The target is a DUF1450 domain-containing protein from Mycoplasmatota.

Target sequence: MNEFKVCDICDAVNSESLIKRLKEIDVEAKIVVGCQGFCGIGATKPFVIVNGIPAIADTENEVIEKVKEMLNK

Starting nanobody, numbered sequentially along the chain: QVQLQESGGGLVQAGGSLRLSCAVSGSSGIIFYDGWYRQAPGKQREFVASIFSDGSTDYRDSVKGRFTISRDNAKNTVYLQMNSLKPEDTAVYYCNAIIYDDDDYGYARDYWGQGTQVTVSS

A model of the two together, with the target as the first chain:
């Protein structure tokens, strides 16, 4: 069972867009929204935590591609 | 504890309408996201419609113009109005919500309902 952690308060993260796209990848994944402890990363770059491992890139599209690669999709 | 309960399913003829409800109990927290998903026998669960706390909505293309998601914050209830129903809409419909809980110090977690059957006969 995959788990995605999504920041909802980070300047560089669009949580609504990410959640929609993450659910397209795995509809049954657990989603946790919150960003304590990652403020430095999320100030400048979009990211999502995939099964405890950060997927970070310069754009949301690149983050989504990294997520797919990490899940072998 | 947090529970989601779907209701409003049933048997309806093609072209008919149903309104599904998803009532949230066991939480006083803000609902960040509500979504409706559906699963027909032998198929994967698929997205139908969603609404975020800011009111933004999204729909599966095949239901746009026929289905409308809405939320009544006073009742902690999300609705899916389903019009012009087709036999291919037959499925178990599941409510999904991402909810801030008082216990989680500003985190929101996702929950699923048990599902309600919708059957559309031709």
């Amino acid at each position: 069972m995959n788990e995605f952690k999504v920041c909802d308060i980070c300047d560089a993260v669009n949580s609504e867009s990410l959640i929609k796209r993450l659910k397209e990848i795995d509809v049954e994944a657990k989603i946790v929204v919150g960003c304590q402890g990652f403020c430095g990363i999320g100030a400048t770059k979009p990211f999502v935590i995939v099964n405890g491992i950060p997927a970070i890139a310069d754009t949301e599209n690149e983050v989504i591609e990294k997520v797919k690669e990490m899940l072998n999709k | 504890q947090v529970q989601l309960q779907e209701s409003g399913g049933g048997l309806v003829q093609a072209g008919g309408s149903l309104r599904l409800s998803c009532a949230v109990s066991g939480s006083s927290g803000i609902i960040f996201y509500d979504g409706w998903y559906r699963q027909a026998p032998g198929k994967q669960r698929e997205f139908v419609a969603s609404i975020f706390s800011d009111g933004s909505t999204d729909y599966r293309d095949s239901v746009k113009g026929r289905f409308t998601i809405s939320r009544d914050n006073a009742k902690n209830t999300v609705y899916l109005q389903m019009n012009s129903l087709k036999p291919e809409d037959t499925a178990v419909y599941y409510c999904n919500a991402i909810i801030y809980d008082d216990d989680d110090y500003g985190y929101a977690r996702d929950y699923w309902g048990q599902g309600t059957q919708v059957t559309v006969s031709s």

All structures and binding outcomes described here are computed predictions, not measurements.

## Mutant 1: Ile98→Leu

The binder's Ile98, in CDR3, packs against the target's Ile19 and Ile31. Versus the starting design, the Ile98→Leu mutant is predicted to be the weaker binder. It has no reliably modelled pose, so Ile98 stays. Leucine is just as large and similarly hydrophobic, which suggests that the branching of the side chain matters.

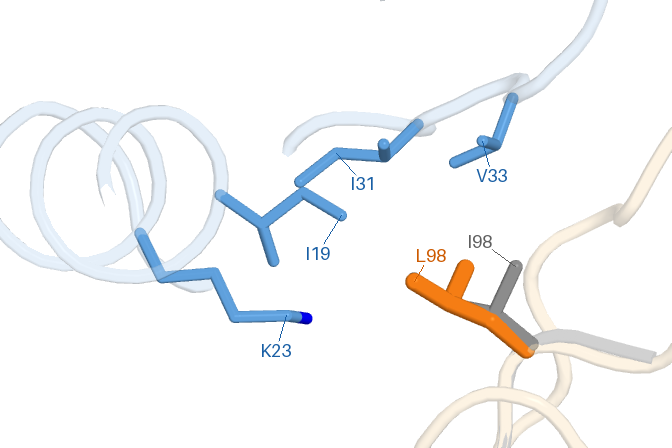
Ile98→Leu beside target Ile19, Lys23, Ile31 and Val33, with the old side chain gray, the new one orange and target residues blue. In every panel, a dashed line is a polar contact in that particular model; the discussion ignores those that don't recur across predictions.

## Mutant 2: Tyr33→Asn

Tyr33, in CDR1, rests on Ile19 and Lys23 of the target's helix. The predicted outcome of Tyr33→Asn is a large loss of binding, and the change is dropped. The mutant cannot be placed with confidence. A small polar amide probably cannot replace the ring's broad packing surface.

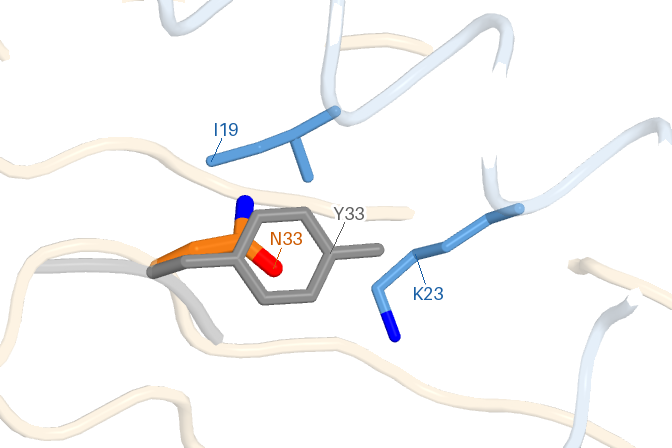
Tyr33→Asn, laid onto the earlier design's pose, with target Ile19 and Lys23.

## Mutant 3: Asp54→Ser

Asp54, in CDR2, holds its negative charge close to that of the target's Glu16. The computed effect of Asp54→Ser on binding is positive, and this becomes the best design so far. Ser54 hydrogen-bonds to Glu16, while the binder's Ser56 gives up its own bond to that residue. The likely benefit is relief of charge repulsion by a small hydrogen-bond donor.

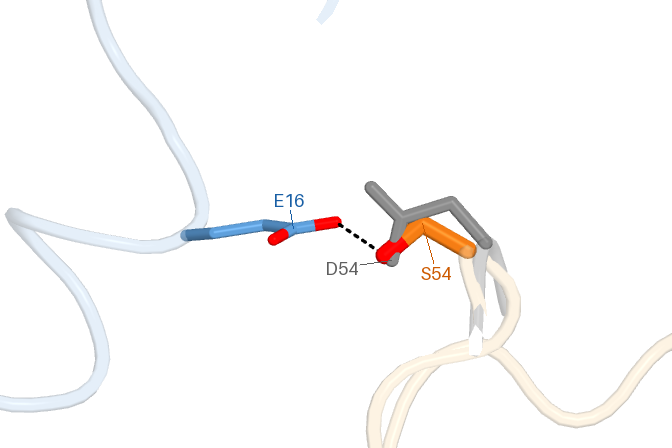
Asp54→Ser with target Glu16.

## Mutant 4: Tyr107→His

Tyr107, in CDR3, lies against the target's Gly34 and Cys35 and hydrogen-bonds to the Cys35 backbone. The Tyr107→His mutant is expected to bind about as well as the best design so far. Histidine keeps that bond and touches target Val32 and Gly34, so one polar ring seems able to stand in for another. Tyrosine is retained.

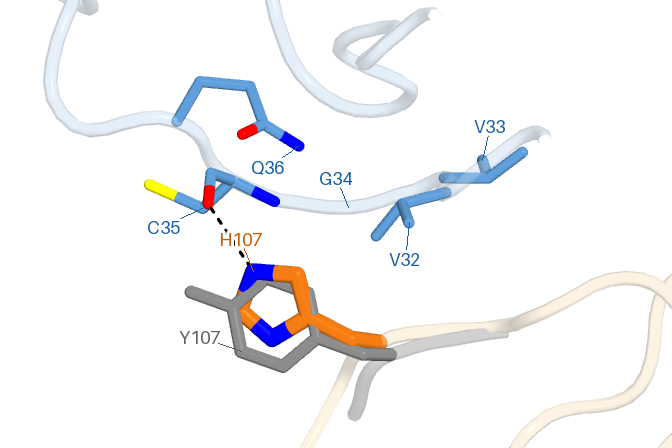
Tyr107→His with the target stretch from Val32 to Gln36.

## Mutant 5: Phe52→Met

Phe52, in CDR2, covers Glu16, Ile19 and Lys20 on the target's helix. With Phe52→Met, the prediction is a far poorer binder than the best design so far. No dependable pose emerges, and Phe52 stays. Flexible methionine may be a poor substitute for a flat, rigid ring against this helix.

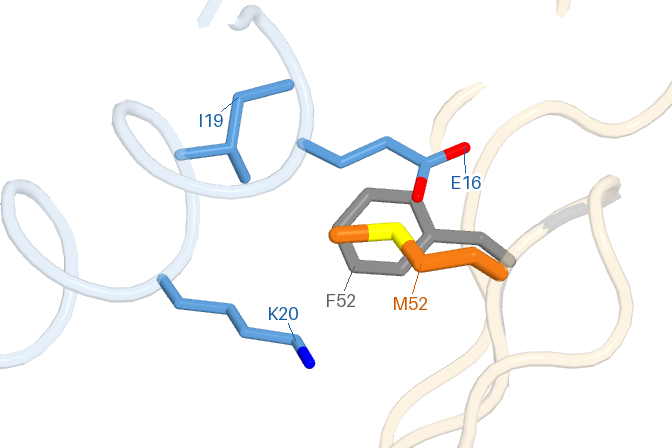
Phe52→Met with target Glu16, Ile19 and Lys20.

## Mutant 6: Phe32→Trp

Phe32, in CDR1, contacts the target's Ile19 and Val33. Versus the best design so far, the Phe32→Trp mutant is predicted to be an equally good binder. The larger ring also reaches target Ser15, but the binder's Asp58 stops packing against target Lys20. These shifts may cancel, and the mutant is not adopted.

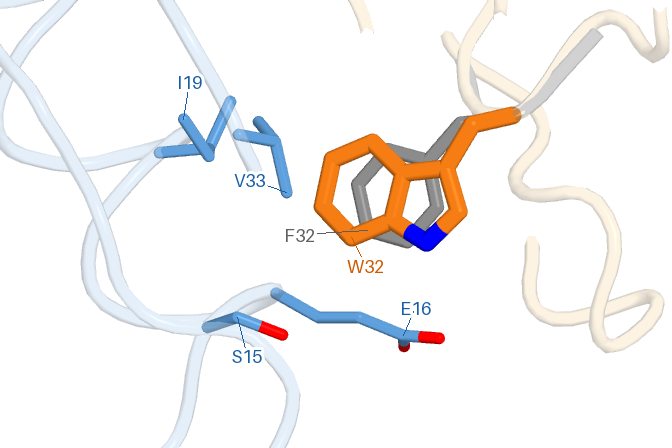
Phe32→Trp with target Ser15, Glu16, Ile19 and Val33.

## Mutant 7: Ile98→Gln and Ala108→Lys

In CDR3, Ile98 sits against the target's Ile19 and Ile31, and Ala108 shares a backbone hydrogen bond with target Val33. The computed outcome of Ile98→Gln with Ala108→Lys is a large loss of binding, and neither is kept. The pose is uncertain. A polar group on hydrophobic residues could be responsible, as could a long lysine crowding the paired backbones, but the two cannot be separated here.

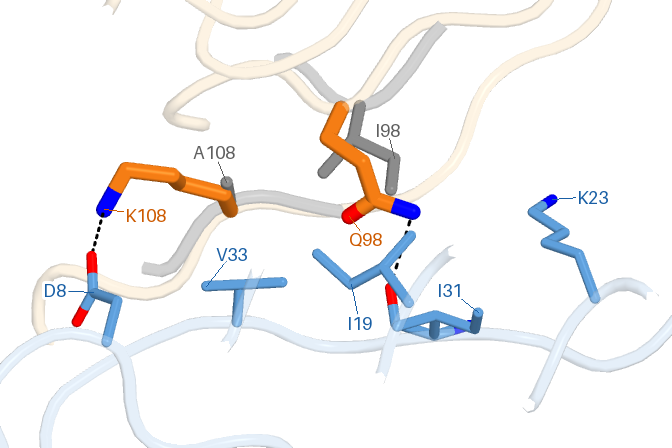
Ile98→Gln and Ala108→Lys with target Asp8, Ile19, Lys23, Ile31 and Val33.

## Mutant 8: Tyr33→Phe

In the best design so far, the binder's Tyr33 leans on target Lys23. The predicted effect of Tyr33→Phe on binding is negative, so tyrosine stays. Phenylalanine still touches Lys23. The hydroxyl therefore appears to contribute, although the contacts do not show how.

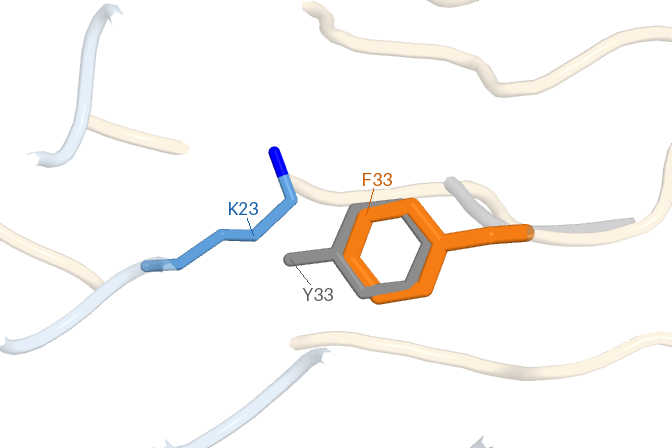
Tyr33→Phe with target Lys23.

## Mutant 9: Tyr33→Asn and Tyr107→Leu

The binder's Tyr33 meets target Lys23, while its Tyr107 covers target Gly34 and Cys35 and bonds to the latter's backbone. The mutant carrying Tyr33→Asn and Tyr107→Leu is expected to bind far worse and is set aside. It yields no trustworthy pose. Asn33 was already very damaging alone, so this result says little about Leu107.

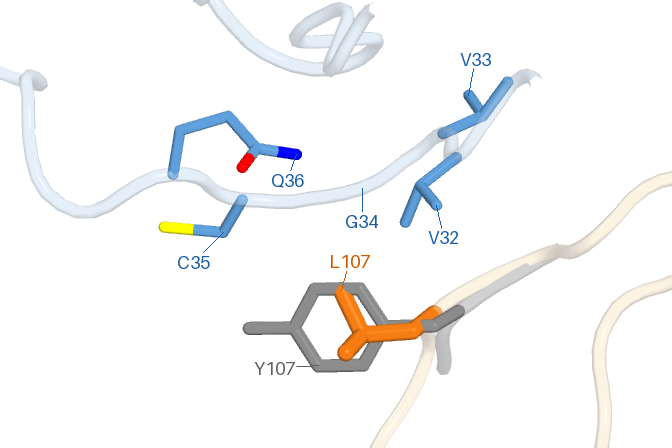
Tyr107→Leu with the target stretch from Val32 to Gln36.

## Mutant 10: Ser56→Pro

Ser56, in CDR2, now only grazes the target's Glu16. With Ser56→Pro, the prediction is a poorer binder than the best design so far, and serine remains. Proline makes the same marginal contact, which leaves the loss unexplained. Its constrained backbone may disturb the loop carrying the binder's Phe52 and Ser54.

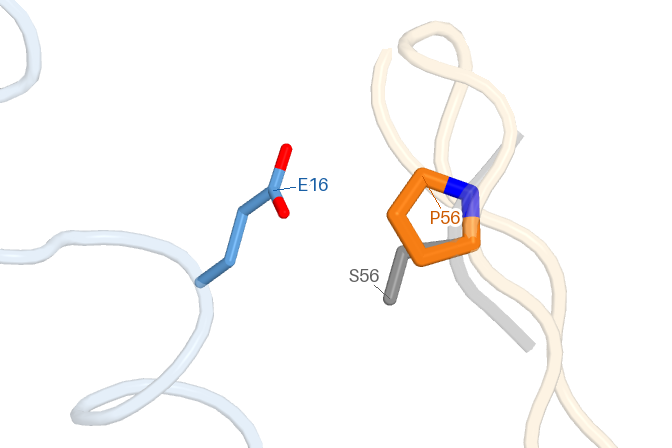
Ser56→Pro with target Glu16.

## Mutant 11: Ile98→Met

The binder's Ile98 bridges Ile19 in the target's helix and Ile31 in its strand. Versus the best design so far, the Ile98→Met mutant is computed to be the weaker binder and is dropped. Methionine reaches both partners, but the binder's Tyr33 loses its packing against target Lys23. Taken with the leucine result, this suggests that isoleucine's shape matters beyond its hydrophobicity.

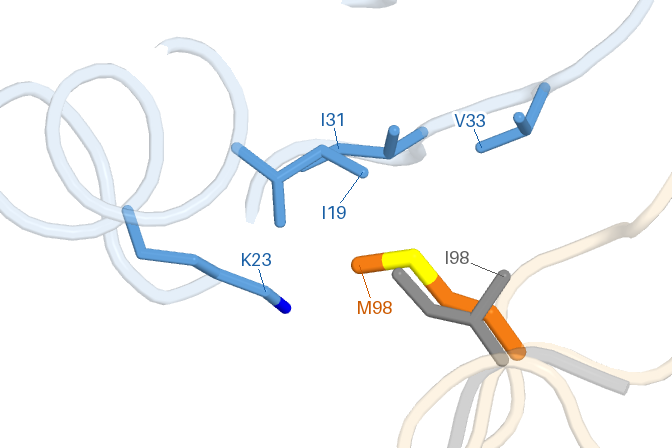
Ile98→Met with target Ile19, Lys23, Ile31 and Val33.

## Mutant 12: Asn96→Glu and Ala108→Leu

In CDR3, Asn96 hydrogen-bonds to the target's Lys23, and Ala108 pairs with the backbone of target Val33. The predicted outcome of Asn96→Glu with Ala108→Leu is a large loss of binding, and both are discarded. Although glutamate can pair with lysine, no convincing complex is modelled. Both mutants that enlarge Ala108 fare badly, hinting at limited room, but each carries a second change that could be the cause.

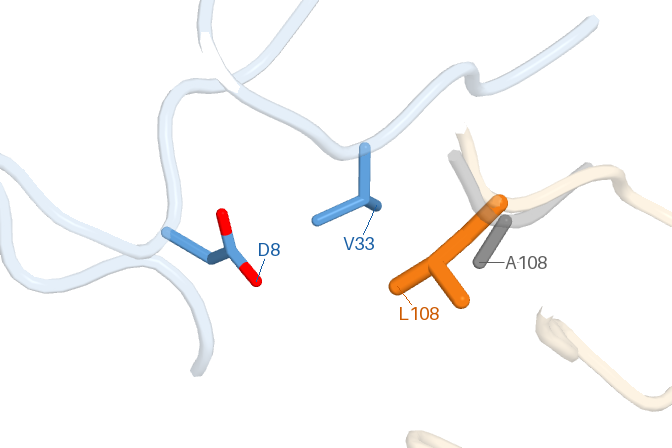
Ala108→Leu with target Asp8 and Val33.

## Mutant 13: Phe32→Ser

The ring of the binder's Phe32 spans target Ile19 and Val33. The modelled effect of Phe32→Ser on binding is negative, and the change is not kept. Serine makes no lasting contact with the target, probably because it is too short and polar to cover this hydrophobic patch.

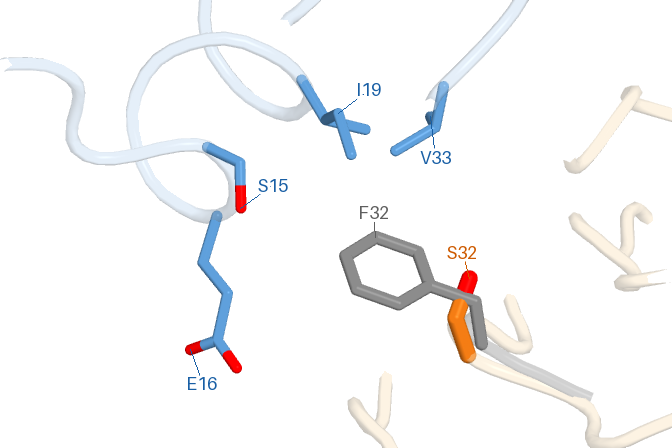
Phe32→Ser with target Ser15, Glu16, Ile19 and Val33.

## Mutant 14: Arg109→Leu

Arg109, in CDR3, just brushes the target's Ile31 and Val32. The Arg109→Leu mutant is predicted to bind about as well as the best design so far. Leucine settles against Val32, but that contact apparently brings no net benefit, and the change is not adopted.

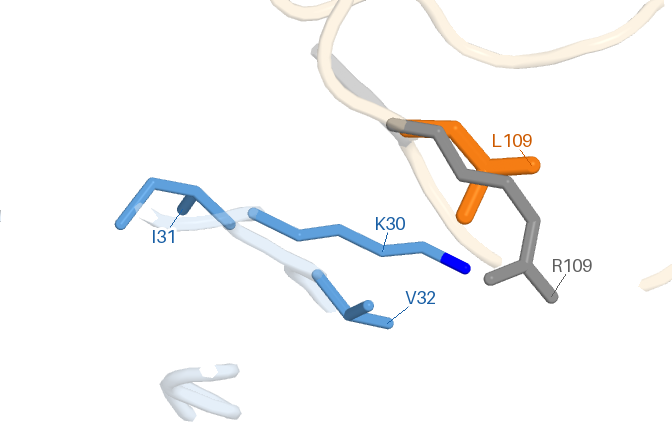
Arg109→Leu with target Lys30, Ile31 and Val32.

## Mutant 15: Phe32→Trp and Thr57→Ile

The binder's Phe32 touches target Ile19 and Val33, whereas Thr57, in CDR2, has no consistent target contact. With Phe32→Trp and Thr57→Ile together, the prediction is a better binder than the best design so far, and both are carried forward.

Trp32 keeps the old partners and adds target Ser15 and Glu16, while Ile57 still has no steady partner. Since tryptophan alone was neutral, Ile57 seems to contribute, perhaps by adjusting CDR2. It is not tested alone, so whether it needs Trp32 is unknown.

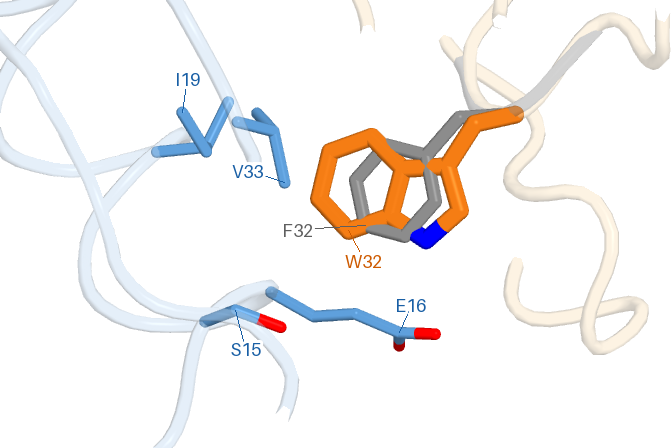
Phe32→Trp with target Ser15, Glu16, Ile19 and Val33.

## Mutant 16: Arg109→His

The binder's Arg109 still makes only glancing contact with target Ile31 and Val32. Versus the best design so far, the Arg109→His mutant is predicted to be the stronger binder, and it takes over that place. Histidine packs against Val32. Leucine did so too, and also removed the charge, without a gain, so neither feature is a full explanation. The ring may fit better, or the intervening changes at binder positions 32 and 57 may matter.

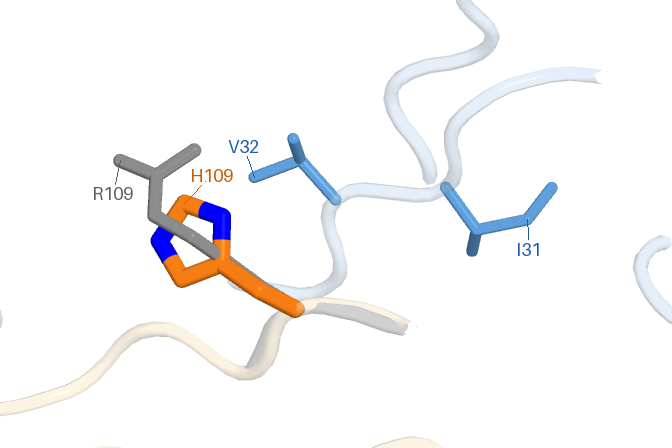
Arg109→His with target Ile31 and Val32.

## Mutant 17: Ser54→Asn

The binder's Ser54 hydrogen-bonds to target Glu16. The computed outcome of Ser54→Asn is a large loss of binding, so serine stays. Asparagine preserves the bond, but the binder's Ile98 loses contact with target Ile19. The bulkier amide may shift how the binder sits, though the contacts hardly explain so large an effect.

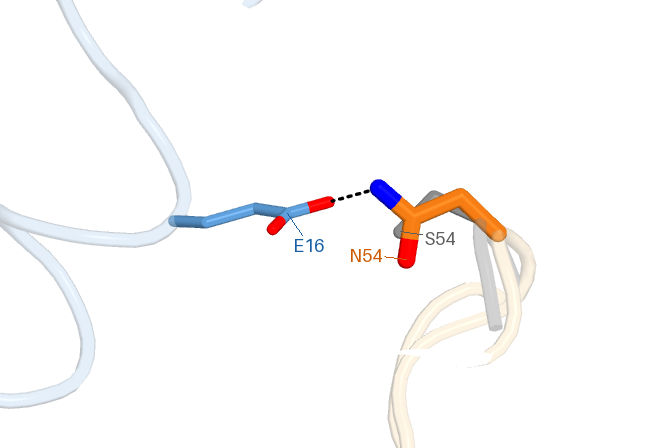
Ser54→Asn with target Glu16.

## Mutant 18: Asp58→Gln

Asp58, in CDR2, now both packs against the target's Lys20 and forms a salt bridge with it. The predicted effect of Asp58→Gln on binding is negative, and aspartate is retained. Neutral glutamine keeps the packing but loses the salt bridge, which probably outweighs a contact gained between the binder's Tyr33 and target Ile19.

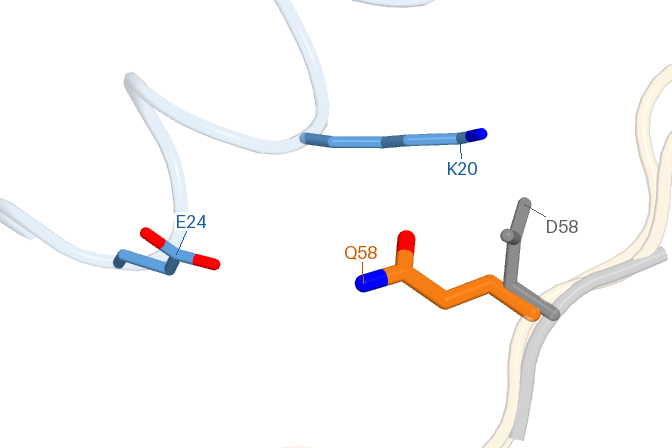
Asp58→Gln with target Lys20 and Glu24.

## Mutant 19: Asp103→Glu

Asp103, in CDR3, has no persistent contact with the target. The Asp103→Glu mutant is expected to bind about as well as the best design so far and is not adopted. Glutamate also finds no partner, so lengthening this side chain while keeping its charge presumably matters little.

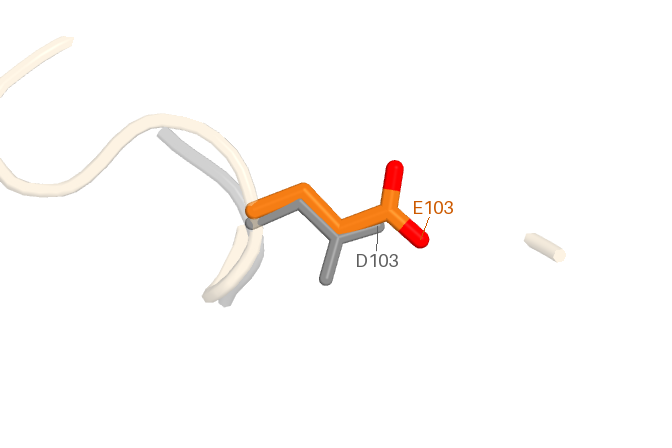
Asp103→Glu, with no target residue near enough to be drawn.

## The final design

The best design overall is mutant 16, which carries Phe32→Trp, Asp54→Ser, Thr57→Ile and Arg109→His. It is predicted to bind far better than the starting nanobody, and its interface is modelled with confidence.

Final sequence: QVQLQESGGGLVQAGGSLRLSCAVSGSSGIIWYDGWYRQAPGKQREFVASIFSSGSIDYRDSVKGRFTISRDNAKNTVYLQMNSLKPEDTAVYYCNAIIYDDDDYGYAHDYWGQGTQVTVSS

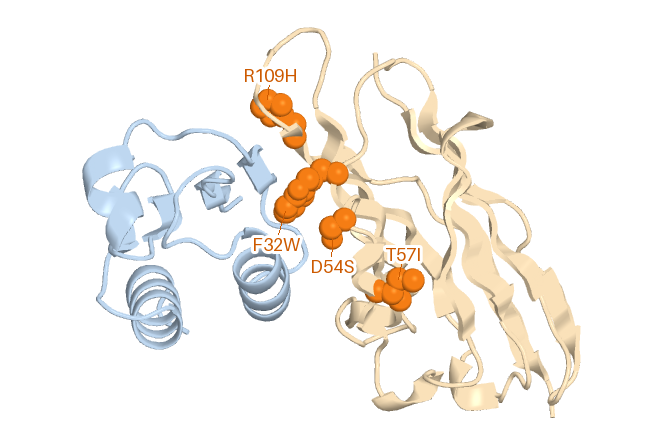
The whole final complex, with the target pale blue, the binder pale orange and side chains that differ from the start as orange spheres.

## What this target wants from a binder

The predictions favor well-shaped packing across the target's helix and strand. On the binder, that means isoleucine at 98 against target Ile19 and Ile31, a large aromatic at 32 over target Ile19 and Val33, tyrosine at 33 on target Lys23, and phenylalanine at 52 on target Glu16 and Lys20. Tryptophan at 32 comes out ahead when accompanied by isoleucine at 57.

Around the helix's charges, they favor a small neutral donor, serine, at binder position 54 for target Glu16, and an acid at 58 for target Lys20. The binder's Asn96, never changed alone, bonds to target Lys23.

Along the strand, the modelled binder pairs the backbones of its Ala108 and Asp110 with target Val33 and Ile31. Histidine is favored at 109 against target Val32, and either tyrosine or histidine at 107 can bond to the backbone of target Cys35. The bond from binder Tyr100 to target Asp8 and the framework contacts with target Val27 remain untested.

The predictions argue against removing the rings at binder positions 32, 33 or 52, placing aspartate or asparagine at 54, introducing proline at 56, or neutralizing 58. Enlarging 108 is suspect, though unproven. Even conservative changes such as Ile98→Leu and Tyr33→Phe are expected to weaken binding.